User: What surface does this 63-residue minibinder cover on its target, a PNPLA domain-containing protein from Nocardioidaceae?

Target: MSATGDVHATTPPPAGPPTGHRNVFVLSGGASRGAVQVGMLEVLLDAGIVPHALVGTSVGALNAAYLAADPTHDRVRELRGKWLQLTTRDIFPGGTLTRVGHLVRQRPYLFSSAALTRLVEDWKPVDRLEDLPTPVRVVTTPLAGDGAVYHRHGDLARLLLASAAVPAVFAPVELPASCGHPGLHVDGGVADNVPVAGAADLAPTRVFVLDASVPARLPRGRTPIDVLVASLGVAIRVGPQADLGPSVPVHRMTTPDRGVRMTDFSATREHVADGRAAAHRALEEMHRVEQAQRAAQATPAPARRGVRLWDRRERVA

Starting binder: MSEEEELMEETFEIFRSILIGDGIDPEEFEAYFEELIDKGVPYEDAIIEMARKYLRELARKYR

A model of the two together, with the target as the first chain:
């Protein structure tokens, strides 16, 4: 039928679980705090909640794409292992002298993208975004446009690199006309750091937001470069959240601020633990709300004209 | 000069270099920073506001 690929019917989205749910996972940006998403994923998958589609910004796009190849316990365990081995040099290479060299040459960014590119190439499971078995939207911000782009197709490594290309930190990434928004793109967090809006056309019955966002304050223990990187991170990670309306429950998982620099990967174990705790709290809340709704639906309707069932004197019918 | 003021001045020097690299006038940013400080905005919040202004100017430049 489609050996040539010329007449390939669009694949419908995967069916929801037997209960009729279609889960969309939304993974925010957060730099080194992206490790909280590993812990959140561990708890969600342990509870039998699998993603039928994912939307990711920046580090969230990297985690989403990695998981989307096989959204299982084993895959999350592999992702955890990769996070535990990450060091600052794997993403933000060079010492102070190298960064000063960039600034002397008046380059509009602090770090070479070479290490990030290698990381993305190592972690990507496929070459093309549309080839992921679980649908993923990768979020970028076109410099020449108004708002976020939620990519469905394209070169996966380049899209992931663009999604993580924080202005002034890394160089912008050129994307081709085939993405519909040609030209330079930067980190998706500039336009939509917690990309709930990207779930709107994925037909979710419920949404899980794995929020790695940083608080709106600078961390302790700062050099001039640390302050600049942190301020850019704050400026793009605290933006407004989209609303899918009341008919699609949104379960948001957030974690406390440990005051760790965005470029500091030394707290990964602690961040994973924070993510697990946040997901446990969110699931407890979700189950409590569901139990309350079932109890309310089982309550008999009030008597005709009587919204006060305790009034025993008379009922006017 | 306090350690915090010295840190903020060094941070702004780095920021100026990035602005020049992007073809953005750093004097406009210096005037804005001074205005915020004169209004009593804490240094940390003023730097965050400068980052927000930078992101807006990047968007404007490429439109």
């Amino acid at each position: 039928m489609s050996a040539t690929g010329d007449v390939h019917a669009t694949t419908p989205p995967p069916a929801g679980p037997p209960t009729g749910h279609r889960n969309v996972f939304v993974l925010s940006g957060g730099a080194s705090r992206g490790a909280v998403q590993v812990g959140m994923l561990e708890v969600l998958l342990d509870a039998g909640i699998v993603p039928h589609a994912l939307v990711g910004t920046s580090v969230g796009a990297l985690n989403a794409a990695y998981l989307a190849a096989d959204p299982t316990h084993d895959r999350v365990r592999e992702l955890r292992g990769k996070w535990l081995q990450l060091t600052t040099r794997d993403i933000f290479p060079g010492g102070t002298l190298t960064r000063v060299g960039h600034l002397v040459r008046q380059r509009p960014y602090l770090f070479s993208s070479a290490a990030l590119t290698r990381l993305v190439e190592d972690w990507k499971p496929v070459d093309r975004l549309e080839d992921l078995p679980t649908p993923v939207r990768v979020v970028t911000t076109p410099l020449a446009g108004d708002g976020a782009v939620y990519h469905r197709h394209g070169d996966l490594a380049r899209l992931l690199l663009a999604s993580a290309a924080v202005p002034a930190v890394f160089a912008p990434v050129e994307l081709p006309a085939s993405c519909g928004h040609p030209g330079l793109h930067v980190d998706g967090g500039v336009a939509d750091n917690v990309p709930v809006a990207g779930a709107a056309d994925l037909a979710p019955t419920r949404v899980f937001v794995l929020d790695a966002s940083v608080p709106a304050r600078l961390p302790r223990g700062r050099t001039p470069i640390d302050v600049l990187v942190a301020s850019l991170g704050v400026a793009i990670r605290v933006g407004p959240q989209a609303d899918l309306g009341p008919s699609v429950p949104v379960h948001r998982m957030t974690t406390p601020d440990r005051g760790v620099r965005m470029t500091d990967f030394s707290a990964t174990r602690e961040h994973v633990a924070d993510g697990r705790a946040a997901a446990h709290r969110a699931l407890e809340e979700m189950h409590r709300v569901e139990q309350a709704q079932r109890a309310a639906q089982a309550t008999p309707a009030p008597a005709r004209r009587g919204v006060r069932l305790w009034d025993r004197r008379e009922r006017v019918a | 000069m306090s350690e915090e003021e010295e840190l903020m001045e060094e941070t702004f020097e780095i920021f100026r270099s990035i602005l020049i690299g992007d073809g953005i006038d750093p004097e406009e940013f210096e005037a804005y920073f001074e205005e915020l400080i004169d209004k009593g905005v804490p240094y940390e919040d003023a730097i965050i506001e400068m980052a927000r202004k930078y992101l807006r100017e990047l968007a404007r430049k490429y439109r």

Expert: A largely hydrophobic one. Binder helix 1 lies against the target's P224, V227, L228 and the stretch from L103 to L110. Helix 3 runs from target L218 past L232 and P167 to L143. All structures and binding effects here are computed, not measured.

User: Binder L7 rests on target T223, P224 and V227. What does L7D do?

Expert: It is predicted to weaken binding. D7 only grazes R222 and P224, and binder E44 loses its salt bridge to R222. A short, charged side chain probably covers this nonpolar patch poorly.

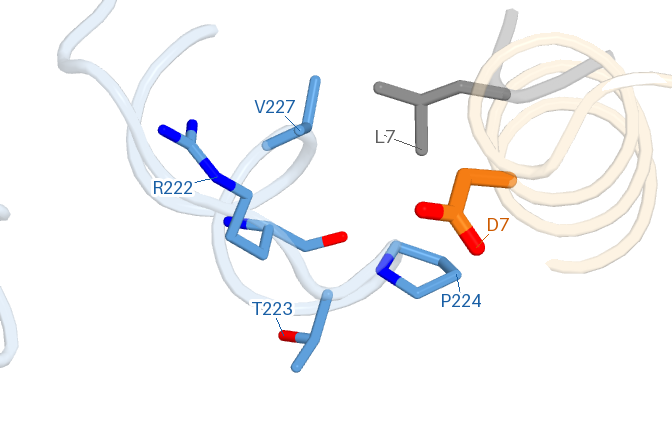
L7D near target R222, P224 and V227, with the old side chain gray, the new one orange and target residues blue. Only one of the repeated predictions is pictured each time, with dashes for its possible hydrogen bonds; the text follows the consensus of the predictions, so the two can differ.

User: E44 touches target L218 and pairs with R222. What about E44Q?

Expert: It scores about level with the reference, still the starting design. Q44 keeps the L218 contact without the salt bridge, suggesting the charge pair contributes little.

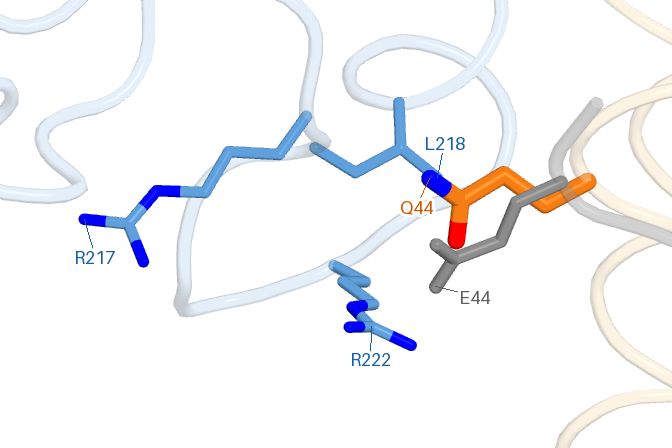
E44Q beside target R217, L218 and R222.

User: And F15Y/D22N/R52I/R63Y? F15 meets target L228, D22 meets P108 and R52 meets A235, while R63 has no steady partner.

Expert: This variant scores far below the reference. It has no reliably predicted placement, so no single mutation can be blamed.

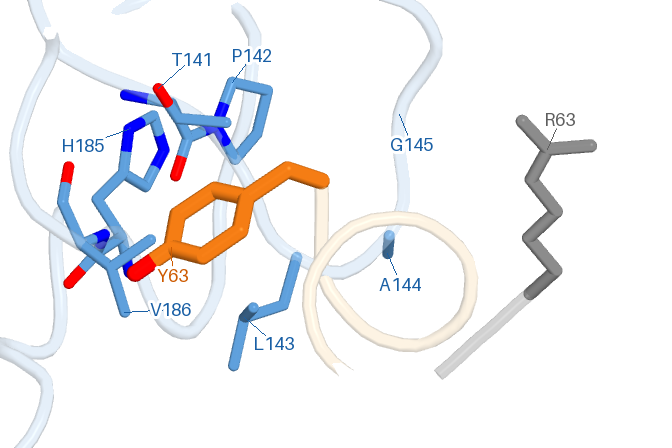
R63Y, overlaid on the reference pose, near target L143, A144 and H185.

User: A59, on helix 3, just brushes target L143. How does A59M fare?

Expert: It is predicted to strengthen binding and becomes the reference. M59 lies against T141 and L143, where its long, flexible side chain likely fills space that alanine leaves empty. The gain comes despite losing the E44 salt bridge.

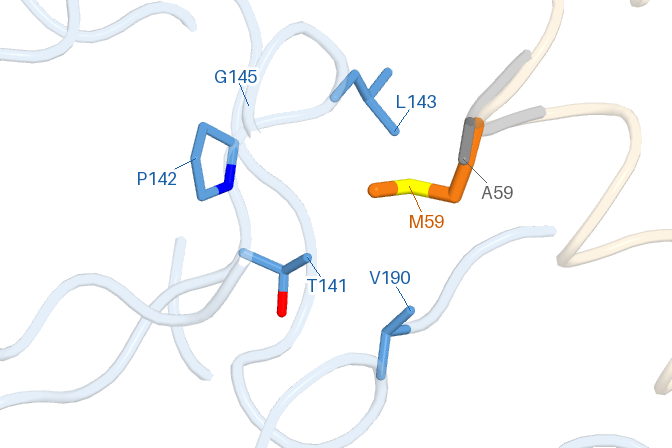
A59M beside target T141, L143 and V190.

User: What of I18F/M50L/M59F? I18 contacts target P108, L110 and A168, M59 contacts T141 and L143, and M50 has no regular contact.

Expert: Predicted binding weakens sharply. F18 adds Y109 and L228, F59 adds V190, and L50 stays off the target, while binder Y54 loses P167. The rings may shift helix 3, though their effects cannot be separated here.

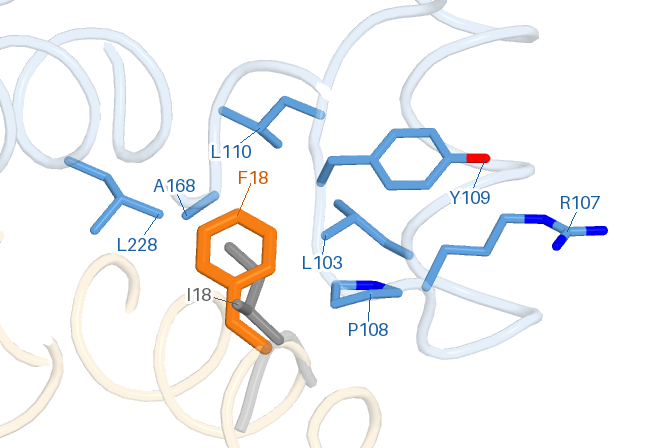
I18F among target P108, Y109, L110 and L228.

User: E10W/I18W/I20G/E44S alters I18 along with the residues touching target P224, Q106 and L218, respectively. What happens?

Expert: It scores far below the reference, with no dependable binding arrangement. Tryptophan might crowd position 18 and glycine might loosen helix 1, but neither is tested alone.

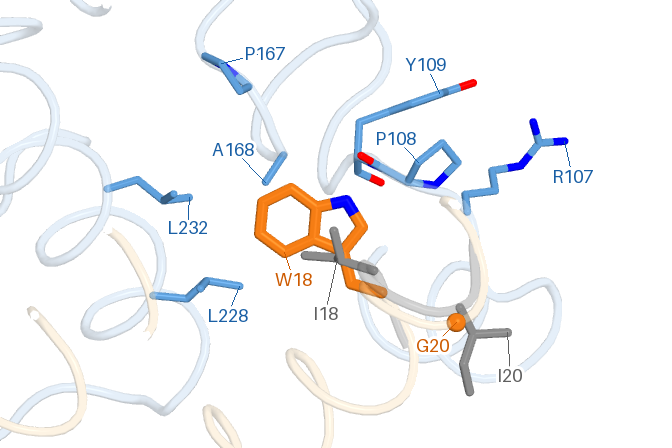
I18W and I20G, overlaid on the reference pose, near target R107, P108 and A168.

User: How about F15Y/S17N/D22N/Y62F? F15 and D22 sit on target L228 and P108, S17 skims L103, Q106 and R107, and Y62 covers L143 and L184.

Expert: The combination is predicted to weaken binding greatly. Yet Y15 gains a hydrogen bond to S231 and N22 one to the P108 backbone, while N17 meets R105 and F62 keeps both partners. These contacts do not explain the drop. Both variants containing F15Y/D22N score poorly, which makes that pair suspect.

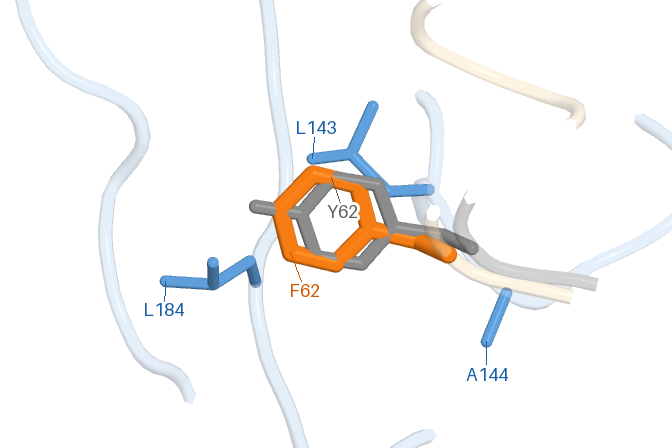
Y62F beside target L143, A144 and L184.

User: In the reference, L7 spans target R222, T223, P224 and V227, I14 touches L103, P224 and L228, and I37 has no steady contact. What does L7I/I14M/I37V give?

Expert: A score below the reference. I7 reaches only G221 and P224, M14 trades L228 for I225, and V37 remains off the interface. Binder T11 also loses its packing on P224, so thinner coverage here may be the cost.

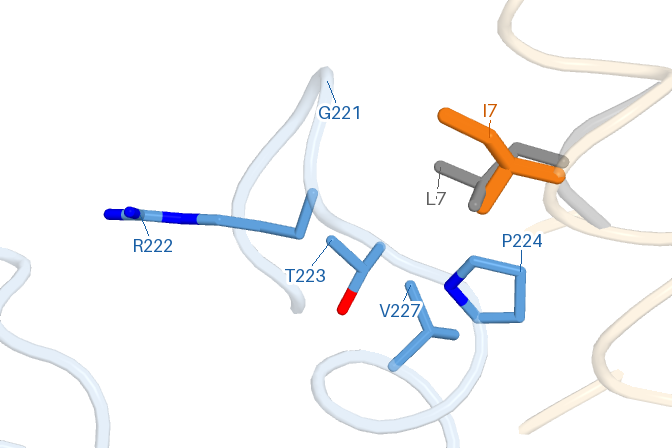
L7I near target G221, P224 and V227.

User: And T11V/S17G/G21A/D22S? T11 hydrogen-bonds to the target's P224 backbone and touches P224, V227 and L228. S17 and G21 skim the loop around R107, and D22 rests on P108.

Expert: Predicted binding is essentially unchanged, so the reference stays. V11 keeps P224 and V227, and A21 settles against Q106, R107 and P108, but G17 loses contact and S22 only grazes P108. Gains and losses may cancel.

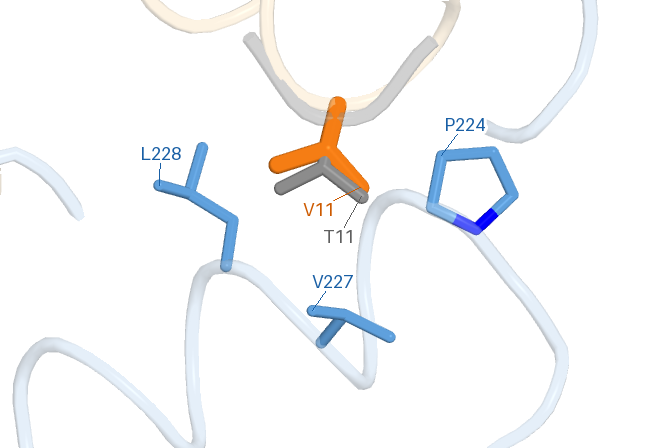
T11V beside target P224, V227 and L228.

User: What does I18F do alone, replacing the isoleucine on target P108, L110 and A168?

Expert: It scores far below the reference. F18 keeps those partners and adds Y109 and L228, so more contact need not help. The ring may fit awkwardly among its present neighbours.

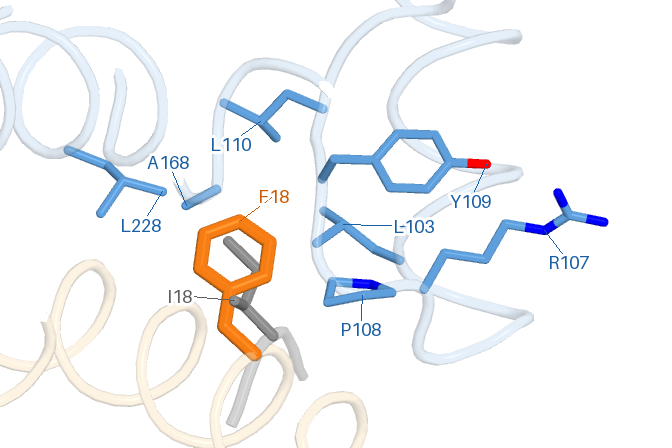
I18F among target P108, Y109, L110, A168 and L228.

User: Consider I14M/D22I/E44R/L55A. I14 touches target L103, P224 and L228, D22 touches P108, E44 touches L218, and L55 touches P167 and A235.

Expert: A large loss of binding is predicted, and the binder's position becomes uncertain. Trimming L55 could leave a gap, and R44 could repel target R222, but both are conjectures.

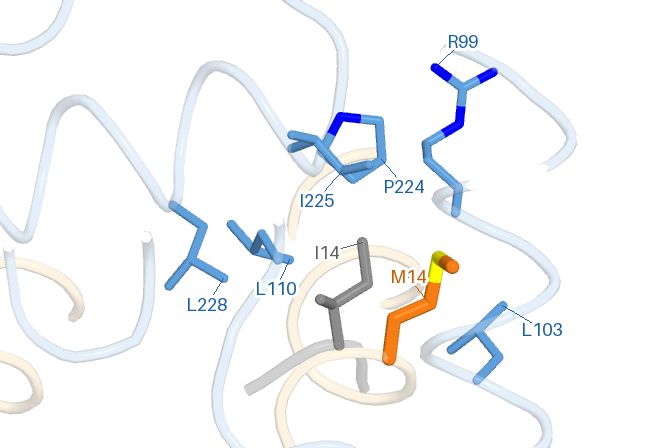
I14M, overlaid on the reference pose, near target L103, P224 and L228.

User: What about L7Y/I14L/L58V? L7 and I14 flank target P224, and L58 lies on L143 and P167.

Expert: It falls far below the reference in score. Y7 retains its contacts and hydrogen-bonds to the R222 backbone. However, L14 gives up L103 and L228 while gaining I225, and V58 loses P167 and scarcely reaches L143. The lost hydrophobic packing plausibly dominates.

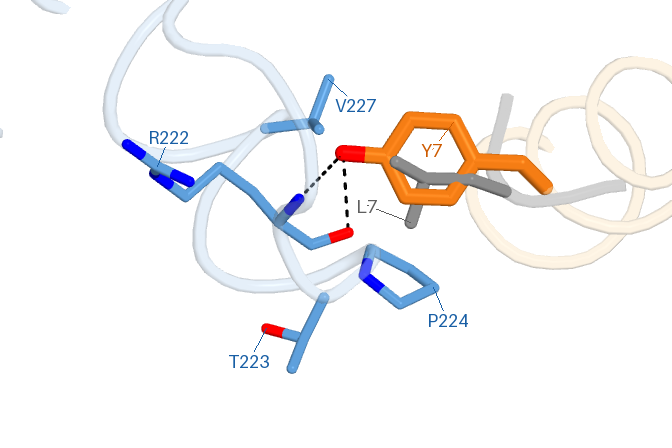
L7Y beside target R222, T223, P224 and V227.

User: And E6K/L7I/I14M/I18F? E6 has no steady partner, L7 and I14 sit around target P224, and I18 meets P108, L110 and A168.

Expert: Together they are predicted to strengthen binding, and this becomes the reference. K6 stays off the target, I7 touches only P224, M14 covers P224, I225 and L228, and F18 again adds Y109 and L228. Binder F15 and L55 gain L232, and E4 pairs with R222, though T11 loses packing on P224 and L55 on A235.

I18F alone and L7I/I14M with I37V both score poorly, so context matters. Flexible M14, one helical turn away, may make room for the ring, but a role for K6 or I7 cannot be excluded.

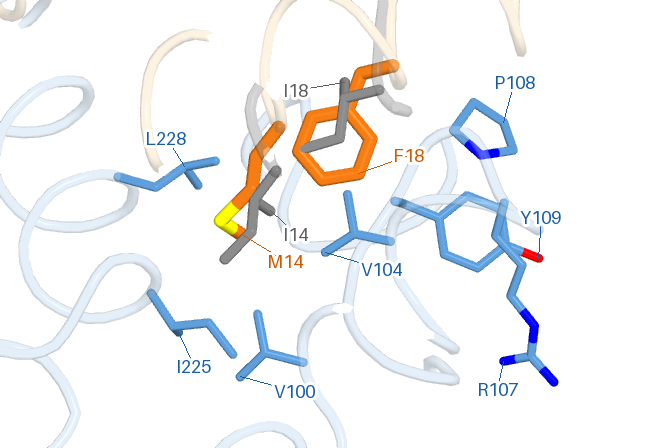
I18F and I14M near target P108, Y109, I225 and L228.

User: T11 now touches target V227 and L228 and bonds to the P224 backbone, G21 brushes P108, and Y32 has no steady contact. How does T11V/G21A/Y32F compare?

Expert: It scores above the reference and replaces it. V11 sits on P224, V227 and L228, A21 meets R107 and P108, and F32 remains off the target. Binder I7 gains V227 and I47 gains L218 and V227, while M8 loses V227 and the E4 salt bridge disappears.

Valine probably suits this nonpolar patch, and alanine favors a helix more than glycine does. Still, the variant pairing T11V/G21A with S17G/D22S shows no gain, so credit belongs to the group.

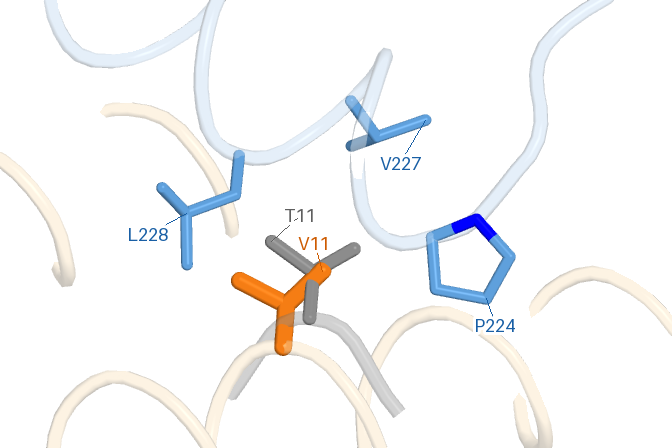
T11V against target P224, V227 and L228.

User: What of E4D/D22S/R63Q? E4 has no steady partner, D22 rests on target P108, and R63 skims L143 and A144.

Expert: The score hardly moves, and the reference is kept. D4 forms a salt bridge with R220 and binder Y62 gains A144, while S22 loosens from P108 and Q63 loses contact. These peripheral positions seem tolerant of such swaps.

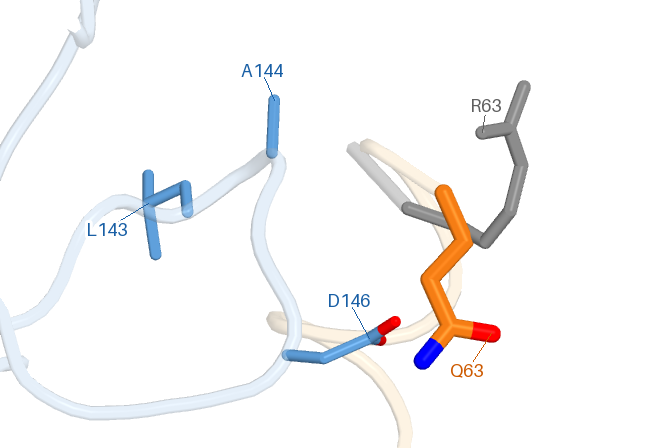
R63Q near target L143, A144 and D146.

User: And M14Q/F18V/Y54I/L55W? M14 and F18 share target L228, with F18 also covering P108 through L110. Y54 and L55 contact P167 and L232, and Y54 hydrogen-bonds to the A168 backbone.

Expert: Binding is predicted to weaken severely, and no convincing complex emerges. Changing the polarity or size of four central residues probably disrupts the fit, though their individual shares are unknown.

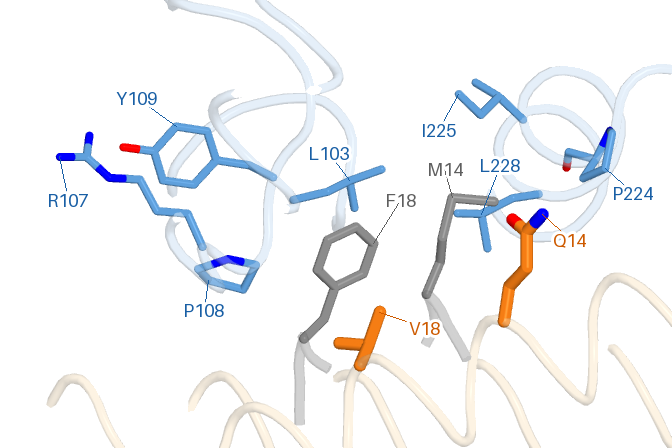
F18V and M14Q, overlaid on the reference pose, near target P108, Y109, I225 and L228.

User: Which design is best overall?

Expert: The one carrying E6K/L7I/T11V/I14M/I18F/G21A/Y32F/A59M. It scores far above the start, with a confidently predicted interface.

Its sequence: MSEEEKIMEEVFEMFRSFLIADGIDPEEFEAFFEELIDKGVPYEDAIIEMARKYLRELMRKYR

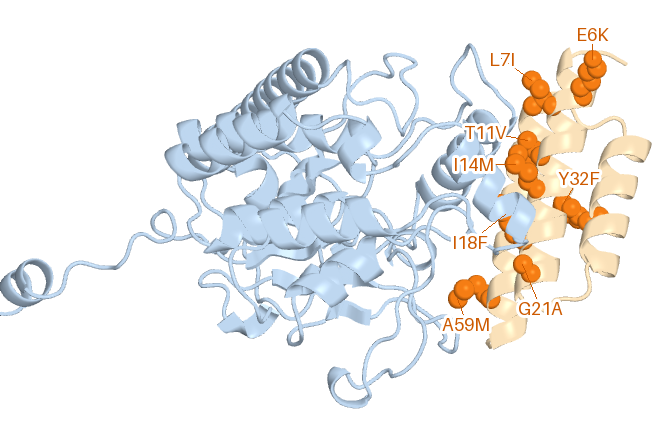
The whole final complex, with the target pale blue, the binder pale orange and changed side chains as orange spheres.

User: What does this target want from a binder?

Expert: The predictions favor well-fitted hydrophobic side chains on two helices. On binder helix 1, that means I7, V11, M14 and F15 over the target patch from P224 to L232, with small A21 against R107 and P108. F18 bridges target L228 and the P108 loop, but is favored only in company with K6, I7 and M14.

On helix 3, the best design keeps Y54, L55 and L58 around target P167, and Y62 on L143 and L184. Methionine at 59, reaching target T141 and L143, is the one gain traced to a single mutation.

The predictions argue against aspartate at 7 and an isolated I18F and, less directly, against F15Y/D22N or shrinking residues 55 and 58. Peripheral salt bridges appear dispensable, and extra hydrogen bonds or contacts do not by themselves improve predicted binding.